Side-chain swaps in a minibinder against a Tox-GHH domain-containing protein

The target is a Tox-GHH domain-containing protein from Bacillota.

Target sequence: MSKPRSGLFHGTIGDRAITSAEQIIAARTAGLDLHEHPITQKELSSKRMKQLSAKVVARTATKAEYQAIMWNKRFRTRRDTGINEFWKQERYRIITGQQTTRSWSPQQIADILNKHRPKFKGKTMAGHHAYSASRYPHLANRAEVIFPVTHTEHYKGWHGGNYRRSLPGRRIRSIIEF

Starting binder: SLEEMLEAAERTERALERTIRAYQAFHPKSMARPKSKKEEKIQEQAIKDLTNLWEMAAKASKLISMLEKAIAQ

Folding the sequences together gives this model.
């Protein structure tokens, strides 16, 4: 019988027990303004962006339509900045041997270090905004509100269902696969 | 034997673990926020070296998993 594997490859980076995503996010965001922003902002759909961009090229866009395009670009930039900053910080936690935000396999660690998104069961993992960018635009670029999630965790936590169970629209408050 | 191969793969993984820990201890936590171009170059090399070490560890871990499955069958 082979002996159990040991060391940093068989658990979390570091030696502490795994905690829920909500607990980790709460600890990381404790110093932030967690009030909803008084101005509601919604991302433009891909279809609407395509329509407006065509009007700019044809020189038929209004000033307001042009401003909507520019706002949407700034919104997406802030959201992407938060996600990218999160992965940069996770990479540096790995470099320095600090406790990571999630347990990672050796391959996932190598992916993160190589500036690639880690995968779970063949699917690229995402950075989830625990405080939505539309309602919390002041937090959209903050790594502290980003938690790394699998596709299933994102779908279940956001859309209320396990896609295998076909329960659309039902909210599930917390789903952790690992 | 499969068991002998597994033991060898596990020894390799433990050696990589020791090397990674030594490398992390060599680079102070201040390297996460470099303050000069010299420190930036040191950080870039550390990322490359650790990436290579973790890639080797991933291959060892994959081999260990494959051997464990083969033994269990």

All structures and outcomes here are computed predictions, not laboratory measurements.

1. The S61→Q mutant shows better predicted binding than the starting binder. In the binder's second helix, serine hydrogen-bonds to target R5, while glutamine gives that up to lie against target F9 and P106. Binder E17 also loses contact with target G7. The longer reach onto nonpolar surface seems to outweigh these losses. This mutant becomes the parent, the best design so far and the base for further swaps.

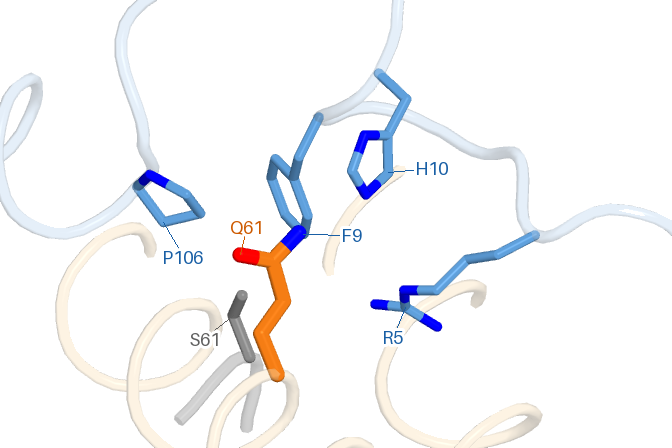
S61→Q, with the old side chain in gray, the new one in orange, and target R5, F9, H10 and P106 in blue. Dashes in these pictures mark polar contacts in a single prediction; only those that persist from model to model count as bonds in the text.

2. The binder with H27→L is predicted to outbind the parent. At this first-helix position, histidine only grazes target I95 and T96, and leucine only grazes I95. Elsewhere, binder E10 gains a salt bridge with target R5. Leucine may suit its hydrophobic neighbor better, though such faint contacts explain little. The swap is kept.

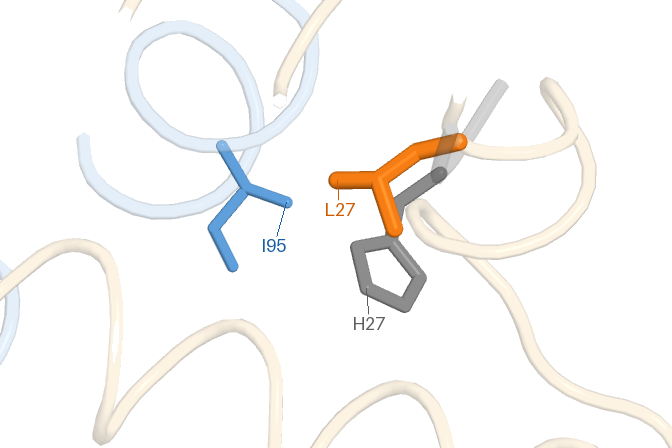
H27→L beside target I95.

3. Introduced into this parent, L27→F is a setback for modelled binding. Phenylalanine loses leucine's light touch on target I95 and finds no stable partner. Binder K29 and R33 pick up target T96 and Y92, respectively, while the binder's E10 salt bridge disappears. The bulky ring may fit this spot less well, and L27 stays.

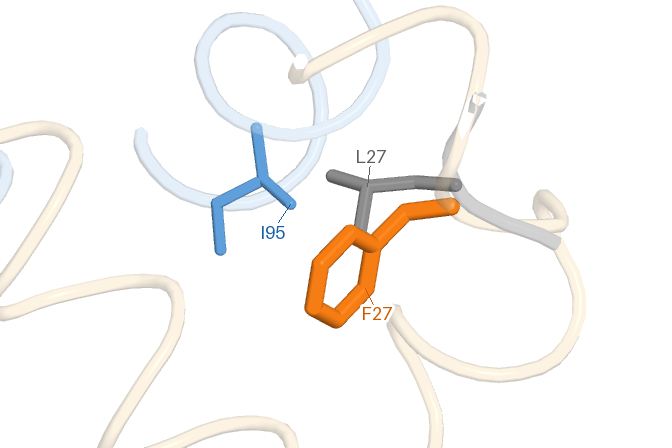
L27→F with target I95.

4. E10→K is predicted to yield a binder about equivalent to the parent. Reversing this first-helix charge removes the salt bridge with target R5, and lysine makes no lasting contact in its place. The bridge apparently contributes little, as is common for charge pairs exposed to water. The parent keeps E10.

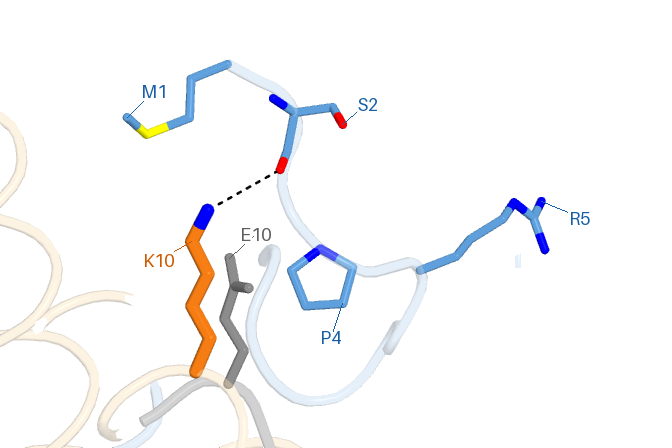
E10→K with target M1, S2, P4 and R5.

5. The computed outcome of A57→Y is a large loss of binding. In the second helix, alanine rests against target F9. Tyrosine meets target P106 instead, and the binder shifts, gaining a hydrogen bond from its K29 to the backbone of target T96 and losing its E10 salt bridge. There is probably too little room for a ring here, and the swap is dropped.

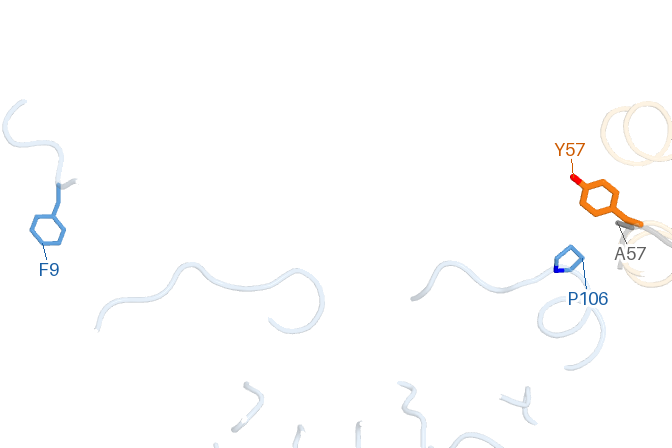
A57→Y near target F9 and P106.

6. The W54→L mutant shows poorer predicted binding. From the second helix, tryptophan spans target F9, P106, I109, A110 and L113, whereas leucine no longer reaches L113. Binder L50 also loses target I95, and binder A58 loses target P106. New contacts elsewhere, including a hydrogen bond from binder T51 to target N114, apparently cannot make up for covering less of this hydrophobic patch. W54 stays.

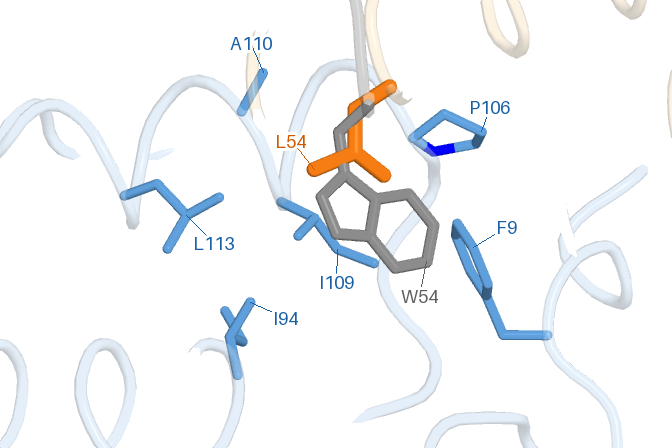
W54→L among target F9, I94, P106, I109, A110 and L113.

7. The binder with L27→I is expected to underperform the parent. Isoleucine settles against target I95, which leucine only brushes, and binder E68 gains a hydrogen bond to target S2. These contacts do not explain the loss. One possibility is that isoleucine, branched close to the backbone, suits the helix less well. The parent keeps leucine.

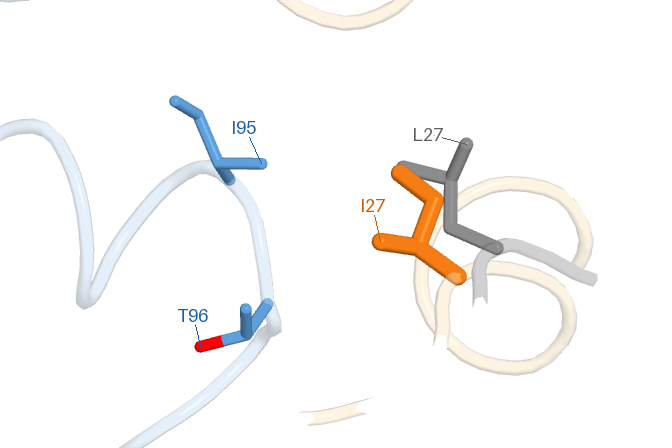
L27→I beside target I95 and T96.

8. Introduced into the parent, W54→T is a predicted setback for binding. Threonine holds on to target P106 and I109 but loses F9, A110 and L113. Among other changes, binder T51 again bonds to target N114, and binder A58 loses target Q107. As with leucine, a smaller side chain seems unable to replace the broad aromatic face, and the swap is discarded.

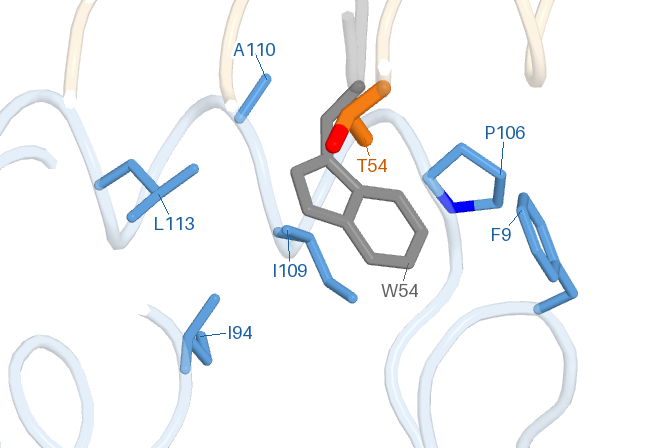
W54→T with target F9, I94, P106, I109, A110 and L113.

9. E10→M yields a binder with about the parent's computed affinity. Methionine cannot form the salt bridge to target R5 and has no consistent target contact. With negative, positive and neutral side chains faring alike, binder position 10 looks tolerant. The parent is unchanged.

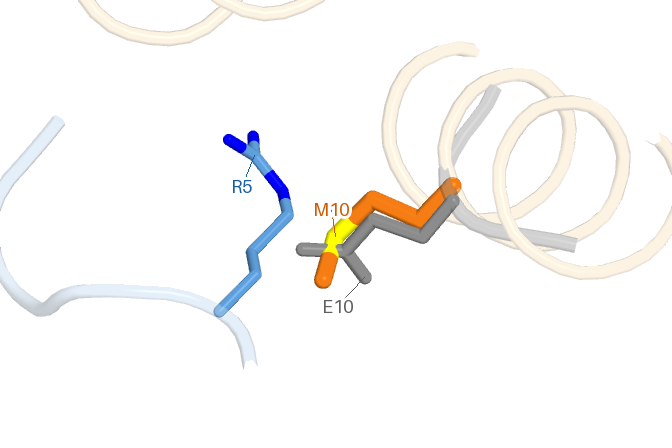
E10→M with target R5.

10. The outcome of E17→Q is no real change in predicted binding. In the first helix, glutamate lies against target L8 and F9, while glutamine holds neither. The binder shifts, its W54 and A57 lose target F9, and its E10 salt bridge breaks. The contacts leave it unclear why this costs so little. E17 is retained.

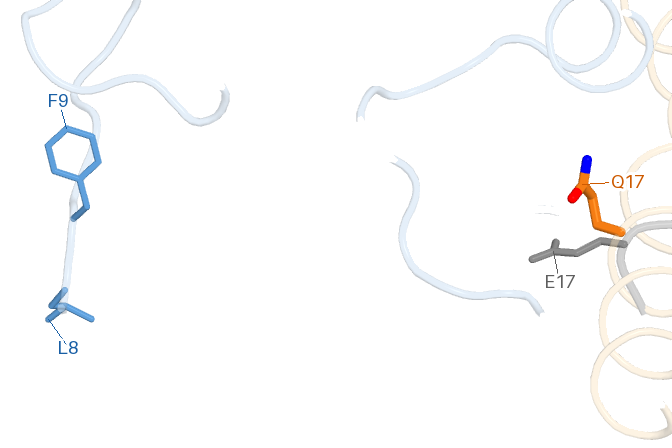
E17→Q near target L8 and F9.

11. The A58→S mutant shows poorer modelled binding. Both residues sit against target P106 and Q107 from the second helix, and serine adds a hydrogen bond to Q107, while the binder's E10 salt bridge is lost. The new bond may not repay the cost of stripping water from the hydroxyl, and serine also favors helices less than alanine does. A58 stays.

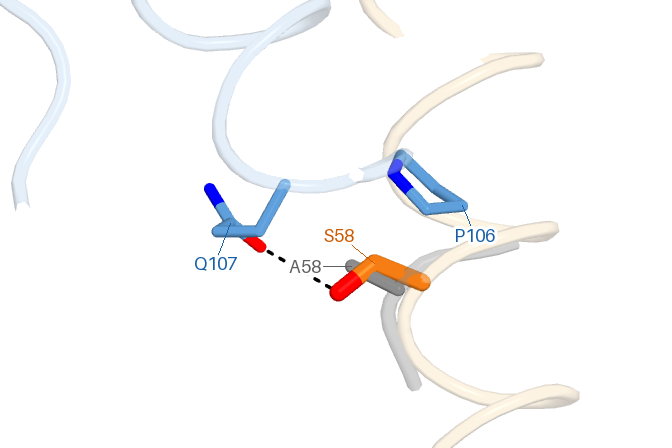
A58→S beside target P106 and Q107.

12. The binder with E55→D is predicted to underperform the parent by a wide margin. Glutamate, in the second helix, leans on target A110, but aspartate only skims A110 and Q107. The charge is the same, so shorter reach or aspartate's weaker helix preference may be responsible. The swap is rejected.

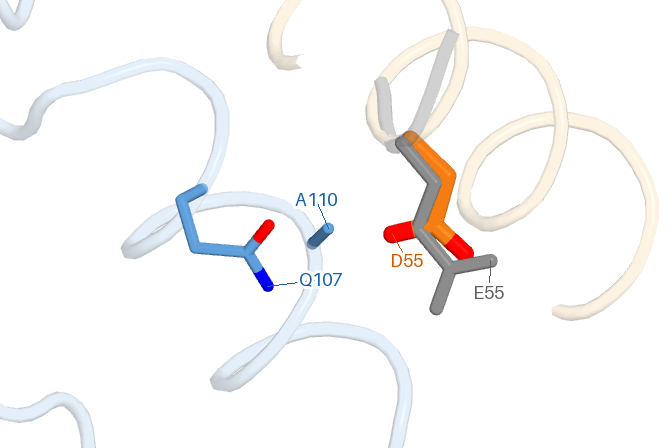
E55→D with target Q107 and A110.

13. Introduced into the parent, I20→M is a major setback for computed binding. Isoleucine presses against target F9 from the first helix, whereas methionine makes no persistent target contact. Both are hydrophobic, which suggests that the stiff, branched shape supports F9 in a way a flexible chain does not. I20 remains.

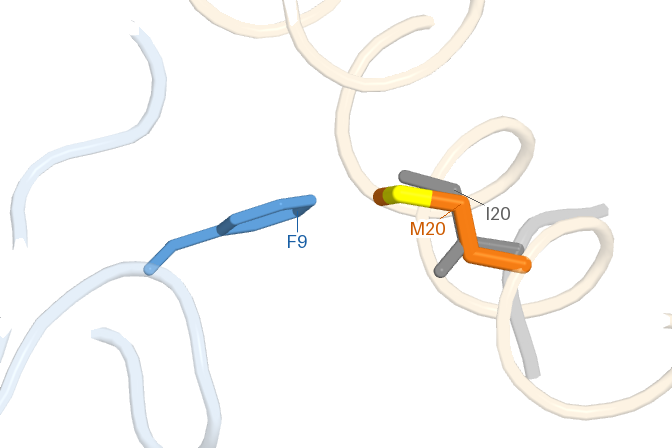
I20→M near target F9.

14. E55→W is expected to yield a looser binder. Tryptophan trades glutamate's contact with target A110 for a glancing touch on A110 and Q107. Binder R21 gains target L8, and binder E10 loses its salt bridge. The penalty is smaller than with aspartate, but both results suggest that glutamate's slim, extended shape fits here. The parent keeps E55.

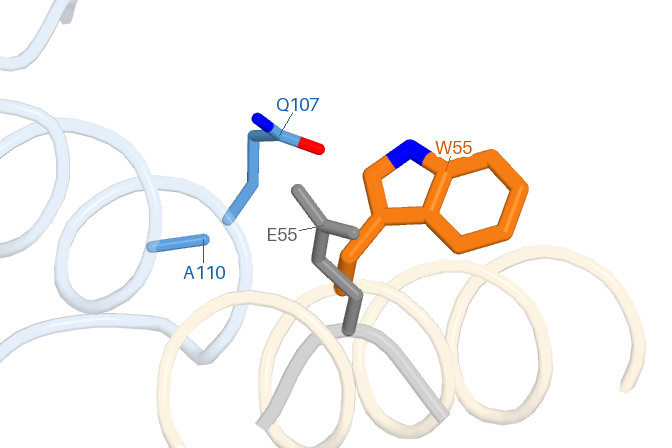
E55→W beside target Q107 and A110.

15. The predicted outcome of A57→W is a large loss of binding. Alanine tucks against target F9, but with tryptophan the binder cannot be placed reliably, so there are no new contacts to interpret. Together with the tyrosine mutant, this points to a space too tight for aromatic side chains. A57 stays.

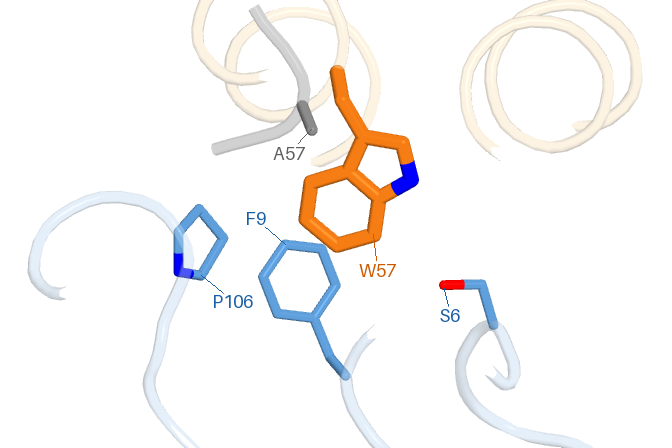
A57→W with target S6, F9 and P106.

16. The W54→Y mutant shows better predicted binding. Tyrosine keeps target F9, P106, I109 and L113, giving up only A110. Unlike leucine and threonine, it still stretches from F9 to L113, which suggests that the patch favors an aromatic ring. Why it beats tryptophan is not evident from the contacts. This mutant becomes the parent.

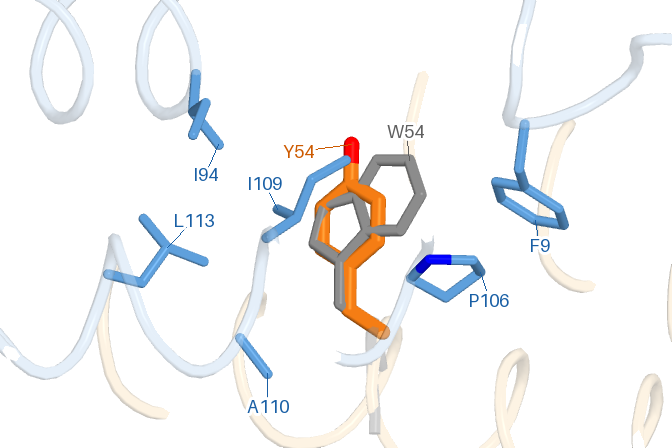
W54→Y among target F9, I94, P106, I109, A110 and L113.

17. The binder with P28→A is predicted to outbind the parent. Proline, in the first helix, has no stable target contact, while alanine rests on target T96. Binder M31 gains target Y92 and I95, and binder L50 gains target L113, though binder E17 loses target F9. Removing proline's backbone constraint plausibly lets this stretch settle against the target helix. The swap is kept.

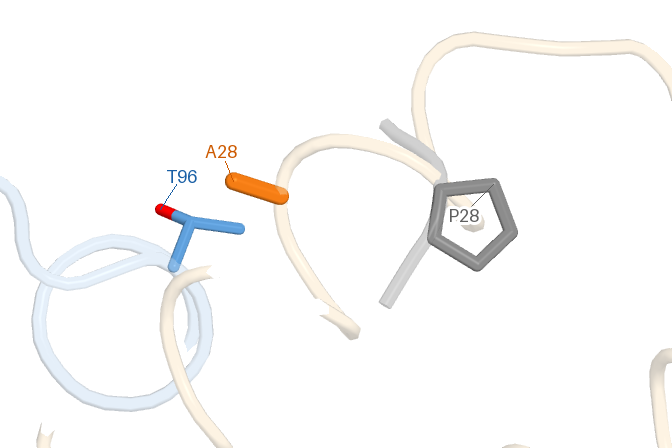
P28→A beside target T96, with the old binder overlaid on the new pose.

The best design overall combines S61→Q, H27→L, W54→Y and P28→A. It is predicted to bind far better than the starting binder, and its interface is modelled with confidence.

Final binder: SLEEMLEAAERTERALERTIRAYQAFLAKSMARPKSKKEEKIQEQAIKDLTNLYEMAAKAQKLISMLEKAIAQ

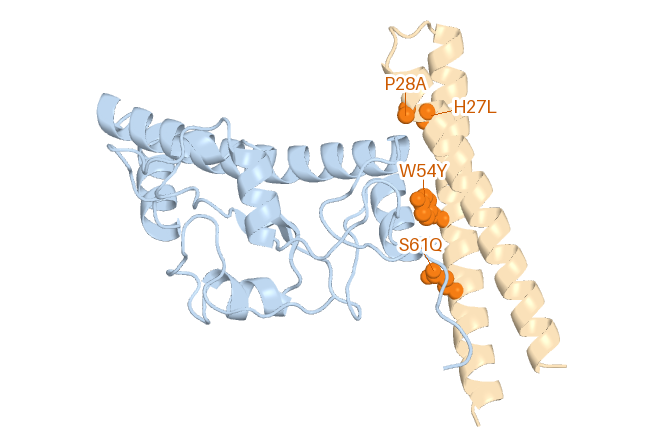
The whole final complex, with the target in pale blue, the binder in pale orange, and side chains that differ from the start as orange spheres.

For this target, the predictions favor a binder that covers the nonpolar surface formed by target F9, P106, I109, A110 and L113. On the binder, that means an aromatic residue at 54, preferably tyrosine, with isoleucine at 20 against target F9 and small alanines at 57 and 58. Glutamine is favored at 61, where it reaches target P106, and glutamate at 55, which in the final design touches target A110 and hydrogen-bonds to N114. At a second patch, around target Y92, I95 and T96, the favored binder residues are leucine at 27 and alanine in place of proline at 28, with M31 and I47 adding contact.

The predictions argue against large rings at binder position 57, smaller nonaromatic residues at 54, phenylalanine at 27 and tryptophan at 55. They also warn against assuming that a conservative swap is safe, since I20→M, L27→I, E55→D and A58→S all weaken modelled binding. Close fit appears to count for more than an extra polar contact: the added hydrogen bond at 58 comes with a predicted loss, and the salt bridge from position 10 looks dispensable.